Changing a nanobody against a bacterial ACT domain

A phenylalanine on a β-strand stands out in this site, alongside a second phenylalanine on a loop and a scattering of charged side chains. The target is an ACT domain-containing protein from Bacillota, possibly one domain of it, and the binder is a nanobody.

Target sequence: MVQQLSVFLQNKPGKLAALTRALAEGGIDIRALSIADTTDFGILRLLVSDTAKAKAILDAGNYAAGITGVTVVAVPDVPGGLARVLTLLADGGVDIEYMYSLIGRGEDRAYMVFRVSDEARLLALLEQDGLSTIADAQLGIR

Starting binder: QVQLQESGGGLVQAGGSLRLSCAASGNIFSTNAMGWYRQAPGKEREFVAAIDESIATLYADSVKGRFTISRDNAKNTVYLQMNSLKPEDTAVYYCASVRTRYWGQGTQVTVSS

Structure prediction before any mutation:
């Protein structure tokens, strides 16, 4: 499991920019991000270079933030690579709550973040199909 | 599919407390953000509180400090503890799954002056 920050954002101009500036001032690098927008608020999901430090920065800024686990999968960076993974999960009965990509990628791999209904089942399916997961250390995350 | 059932509403005097419950049927509760909303007669439904899978919480300004949202993933249940209730808190309270936007049928809260 890789540590993800989840942050509630008010639907007001400039809130994301202010948050990213606060992290940058603390020396935090953003490895991946995703925003799920609702009528009343957004949910920002982040992978960062130092999760505990980033959490402390956000807490000090009175952001509503928490930490949860997600799975990072190395997906072949070719046509059909993602479709193969998504088909494997669907056939295995694993529902995807959300997914997003990391900023940047390996030479022949795209790294995809998954939050799923059944992580143990996800890991078993990936192993059976010869697909790799990526740990915090491999992403340069402390 | 997720089905949501609210309970715990009722009539209470101003300054009193109520605890609302929202039982979710189905799987995936622990991976979803859940919220409470309310609708007073003649008004639009408004946001009250949300809690995500990381236990982060968000509150509307009108209830901050008085209401507390919590979740028990083992029981697939979300709670709203409402303290220091005011007549303006009178409304039908709805539980919602934020991702799928499913709504419960609501539970009435009435705060008498």

Every structure and outcome here is a model's prediction, unverified by experiment. Residues are numbered sequentially along each chain, not by an antibody scheme. Each variant is built on and compared with the template, the best design so far.

1. Problem: True or false: Leu58→Val would cost the binder some of its binding. Solution: True, binding is predicted to drop, and the template stays. Leu58, in CDR2, lies against the target's Phe8 and Phe41. The valine variant cannot be placed reliably, so its contacts are unknown, but a shorter side chain may fail to reach those rings.

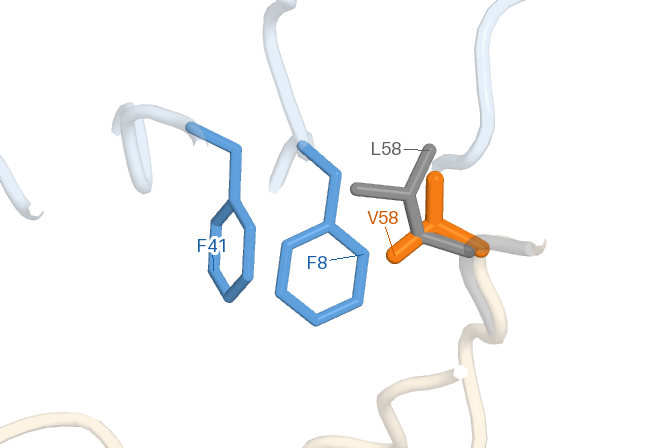
Leu58→Val beside target Phe8 and Phe41, with the old side chain gray, the new one orange and target residues blue. These views use one predicted model apiece and draw its polar contacts as dashes; the description keeps to bonds found in a majority of the models.

2. Problem: Does Ser30→Ala make the binder stickier? Solution: No, it is predicted to be about equally sticky, and the template keeps serine. Either residue at this CDR1 position only grazes the target's Arg115, so the hydroxyl probably contributes little.

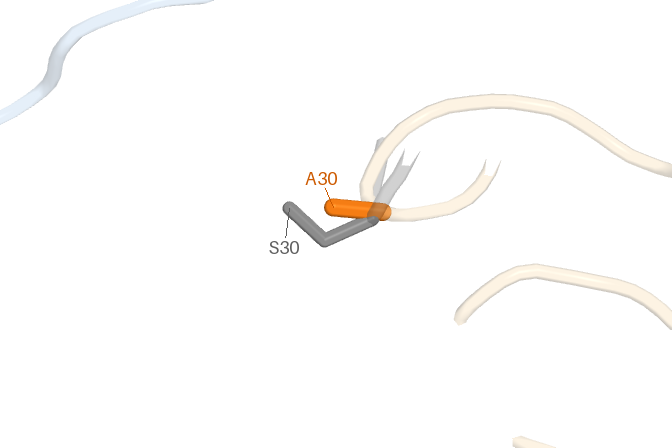
Ser30→Ala, with no target residue near enough to draw.

3. Problem: How is binding affected by Ala50→Leu? Solution: Negatively, the model predicts, so alanine stays. The methyl group of Ala50, in CDR2, nestles against the target's Phe8 and Phe41. With leucine the modelled complex is uncertain; the likely trouble is too much bulk in a tight space.

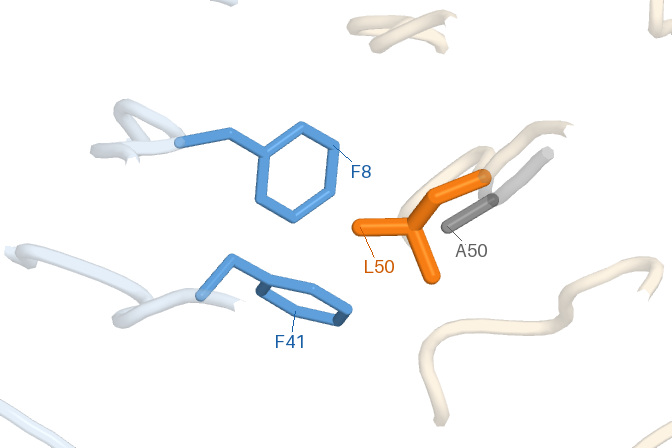
Ala50→Leu beside target Phe8 and Phe41.

4. Problem: If Glu53→Gly and Leu58→Phe were made together, would binding suffer? Solution: Yes, it is expected to, and neither is kept. Glycine removes a CDR2 side chain that touches the target's Thr68 and hydrogen-bonds to its Tyr98, while the new ring could crowd target Phe8 and Phe41. No dependable structure emerges, and either change could be responsible.

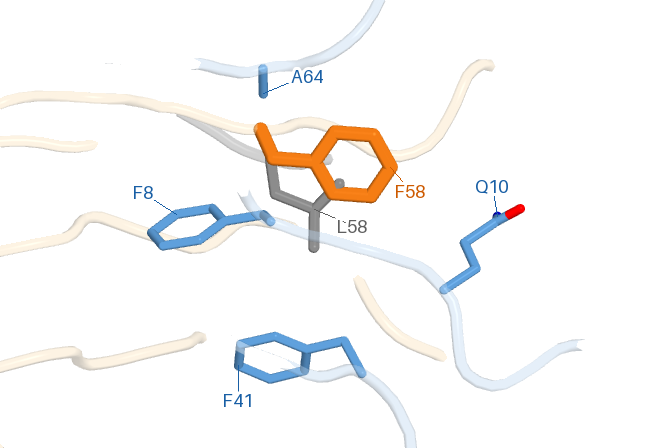
Leu58→Phe among target Phe8, Gln10, Phe41 and Ala64.

5. Problem: Is Ala56→Ser a gain-of-affinity change? Solution: No, predicted affinity falls, and the template stands. Ala56, in CDR2, rests on the target's Phe8 and Ala65. Serine may suit these nonpolar neighbours less well than a plain methyl does, though the variant's position is too uncertain to check.

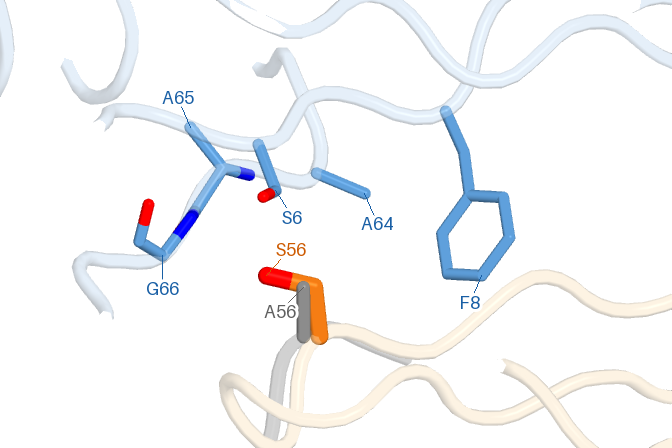
Ala56→Ser near target Phe8, Ala64, Ala65 and Gly66.

6. Problem: True or false: Ser54→Met would weaken binding. Solution: True, the prediction is weaker binding, so serine remains. This CDR2 residue lies along the target's Gly66, Ile67 and Thr68. The model cannot settle on an arrangement with methionine, perhaps because a long side chain has no room so close to the strand.

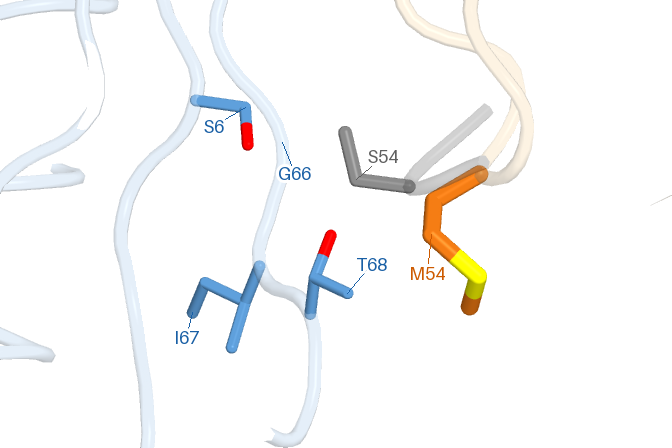
Ser54→Met beside target Gly66, Ile67 and Thr68.

7. Problem: Does Ile28→Thr make the binder stickier? Solution: Yes, it is predicted to be stickier, and this variant becomes the template. In CDR1, isoleucine only brushes the target's Glu97, whereas threonine sits against it. A smaller, more polar side chain is plausibly a better neighbour for a carboxylate.

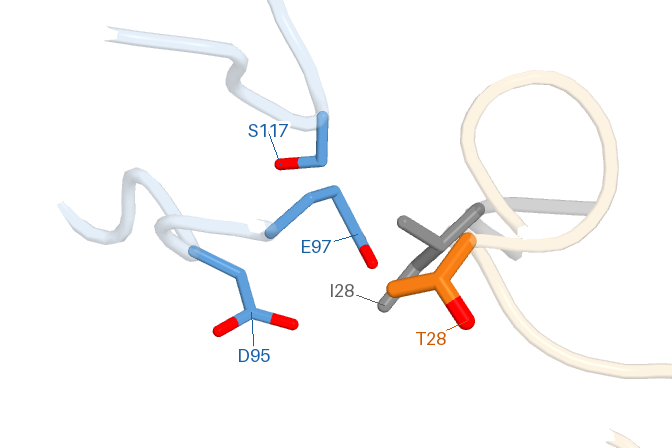
Ile28→Thr near target Asp95, Glu97 and Ser117.

8. Problem: How is binding affected by Val98→Gln? Solution: Negatively, by prediction, and valine is retained. Val98, in CDR3, leans on the target's Phe41, while glutamine meets target Thr38 instead. Giving up a nonpolar contact with the ring probably accounts for the loss.

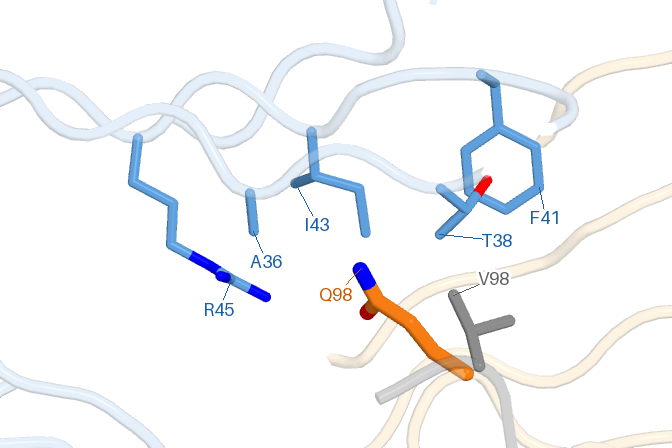
Val98→Gln near target Thr38, Phe41 and Ile43.

9. Problem: If Thr31→Asp and Glu53→Met were made together, would binding suffer? Solution: Yes, predicted binding suffers badly, and both are discarded. In the template, Thr31 of CDR1 hydrogen-bonds to the target's Glu97 and touches its Arg115. Binder Glu53 forms a salt bridge with target Arg45 and a hydrogen bond with Tyr98. Aspartate could repel Glu97, and methionine cannot form the salt bridge, but the variant has no trustworthy structure and the effects cannot be separated.

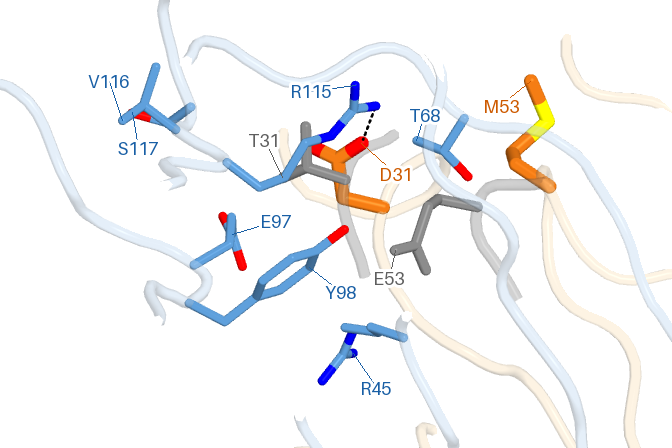
Thr31→Asp and Glu53→Met near target Arg45, Glu97, Tyr98 and Arg115.

10. Problem: Do Ser54→Ala and Ala56→Thr together bring a gain of affinity? Solution: No, computed affinity is about unchanged, so the template stays. Ala54 keeps contact with the target's Gly66 and Ile67 and reaches Thr68, which binder Glu53 now leaves. Thr56 still touches target Phe8 and Ala65, adds Ala64, and hydrogen-bonds to the backbone of Gly66. A hydroxyl can therefore fit at position 56, perhaps because threonine also carries the methyl that serine lacks, though the two changes may offset each other.

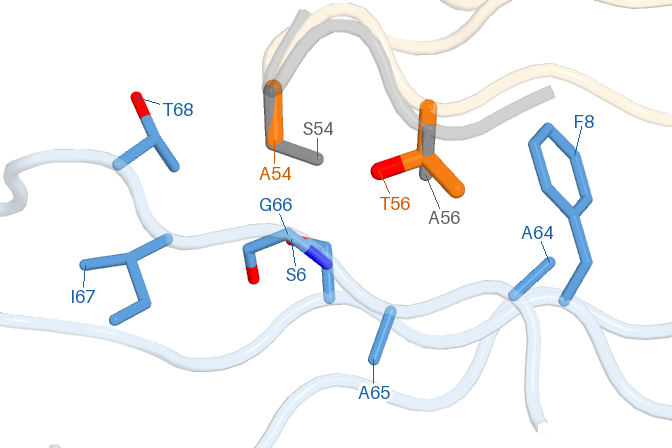
Ser54→Ala and Ala56→Thr near target Phe8 and the stretch from Ala64 to Thr68.

11. Problem: True or false: Ala56→Pro would cost some binding. Solution: True, the model predicts a loss, and alanine stays. Proline touches the target's Ala64 and Ala65 but leaves Phe8, while binder Ile55 moves onto target Ser6, Val7 and Phe8. Binder Glu53 loses its salt bridge to Arg45 and its contact with Thr68, and Thr31 parts from Arg115. The rigid ring seems to shift the loop, with effects well beyond its own position.

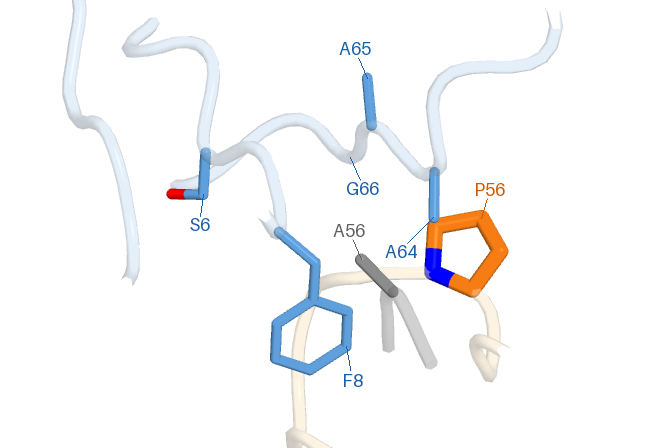
Ala56→Pro near target Ser6, Phe8, Ala64 and Ala65.

12. Problem: Do Asp52→Leu and Arg99→Leu together make the binder stickier? Solution: Yes, much stickier by prediction, and this is the new template. In CDR2, Asp52 touches only the target's Phe8, whereas Leu52 also reaches Ser6 and Ile43. In CDR3, Arg99 gives up a salt bridge with target Glu97, and Leu99 settles on Ala36 and Ile43. CDR1 rearranges too: Thr31 leaves Glu97 and Arg115, while Phe29 meets target Asp95, Glu97 and Ser117. Covering a largely nonpolar patch with leucines probably outweighs the lost polar bonds, although neither change can be credited alone.

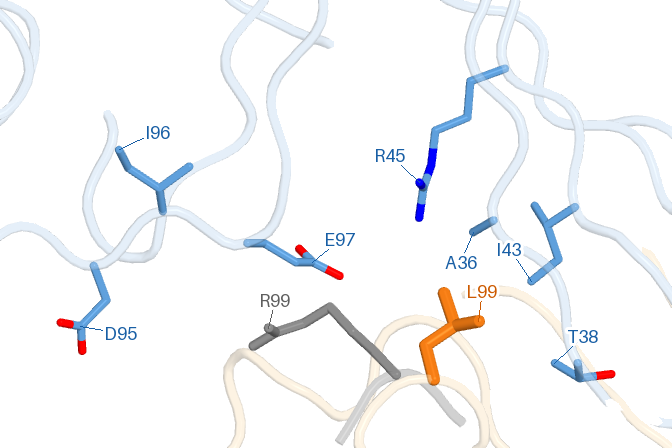
Arg99→Leu near target Ala36, Ile43, Arg45 and Glu97.

13. Problem: How is binding affected by Phe29→Arg? Solution: Negatively, the model suggests, so phenylalanine is kept. Arginine forms a salt bridge with the target's Asp95 but abandons the ring's contacts with Glu97 and Ser117. Binder Asn32 also loses its hydrogen bond to Glu97, although framework Tyr37 gains one to target Asp40. The new bonds apparently do not repay what CDR1 gives up.

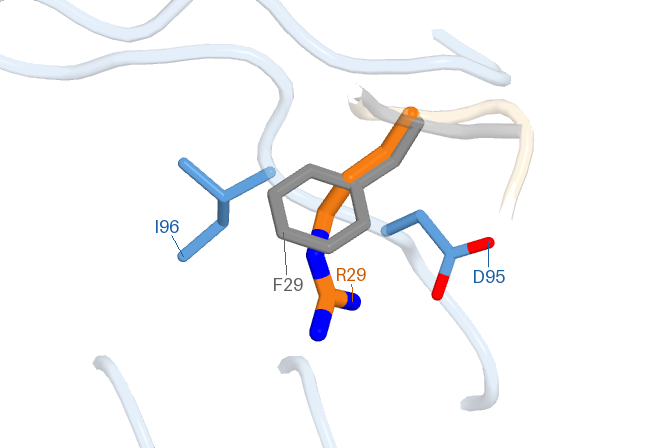
Phe29→Arg near target Asp95 and Ile96, with the old binder overlaid on the new pose.

14. Problem: If Ala56→Pro were made on the current template, would binding suffer? Solution: Yes, a large loss is predicted, and alanine again stays. Ala56 still rests on the target's Phe8 and Ala65, and this time the proline variant has no reliable placement. Backbone strain in CDR2 remains a plausible cause.

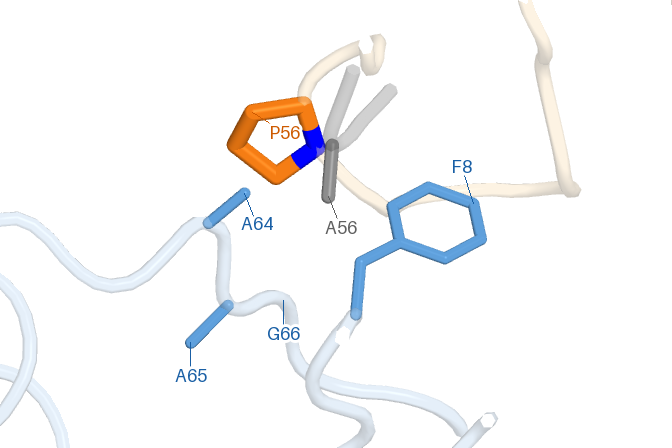
Ala56→Pro near target Phe8, Ala64, Ala65 and Gly66.

15. Problem: Do Leu52→Pro and Leu58→Ile together bring a gain of affinity? Solution: No, predicted affinity falls sharply, and both leucines remain. Both touch the target's Phe8, with Leu52 also on Ser6 and Ile43, and Leu58 on Phe41. Proline could distort CDR2, and isoleucine branches close to the backbone, as valine does. The variant's structure is too doubtful to read, and the blame cannot be divided.

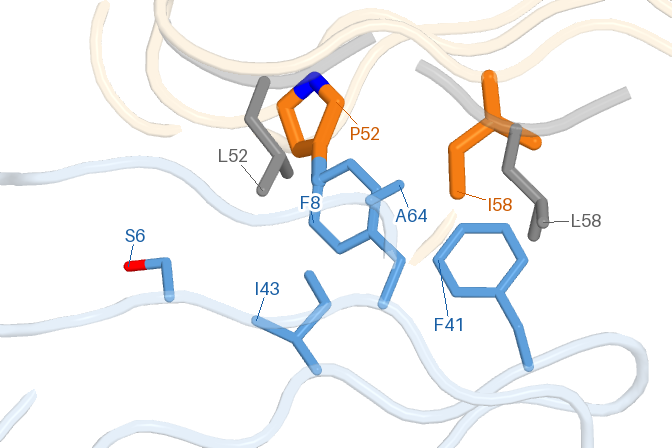
Leu52→Pro and Leu58→Ile near target Ser6, Phe8, Phe41 and Ile43.

16. Problem: True or false: Asn32→Glu would cost some binding. Solution: False; binding is predicted to improve, and the change is kept. Asn32, in CDR1, hydrogen-bonds to the target's Glu97. Glutamate instead forms a salt bridge with target Arg45 and lies against Tyr98. That pairing seems to outweigh both the lost hydrogen bond and a new close approach of like charges, between binder Glu53 and target Glu97.

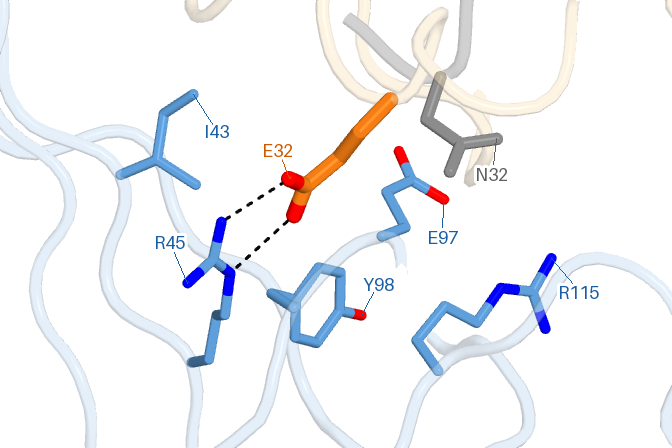
Asn32→Glu near target Arg45, Glu97, Tyr98 and Arg115.

The best design overall carries Ile28→Thr, Asn32→Glu, Asp52→Leu and Arg99→Leu. It is predicted to bind far better than the starting nanobody, with a confidently modelled interface.

Final binder: QVQLQESGGGLVQAGGSLRLSCAASGNTFSTEAMGWYRQAPGKEREFVAAILESIATLYADSVKGRFTISRDNAKNTVYLQMNSLKPEDTAVYYCASVLTRYWGQGTQVTVSS

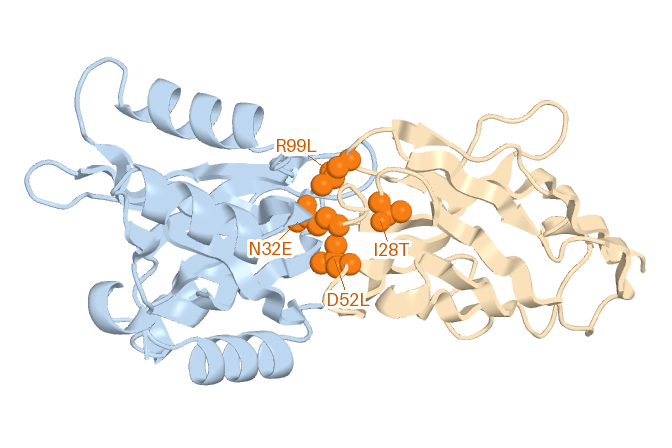
The whole final complex, with the target pale blue, the binder pale orange and the changed side chains as orange spheres.

What does this target want from a binder? The predictions favor a close nonpolar fit over its Phe8, Phe41 and Ile43. On the binder, that means framework Phe47 against Phe41, a small Ala50 and a full-length Leu58 against both rings, and a nonpolar Val98. Leucines at 52 and 99, favored as a pair, both cover Ile43. Positions 54 and 56 suit compact side chains: serine and alanine, or alanine and threonine together.

At the charged edge, the predictions favor binder Glu32 facing target Arg45, with Thr28 and Phe29 retained in CDR1. Binder Glu53 pairs with target Arg115 in the final model, though it is never changed on its own. The changes to avoid are bulk at 50 or 54, valine at 58, proline or serine at 56, and glutamine at 98. A salt bridge appears to be no guarantee of a gain, as Arg29 suggests, when it displaces contacts that already fit.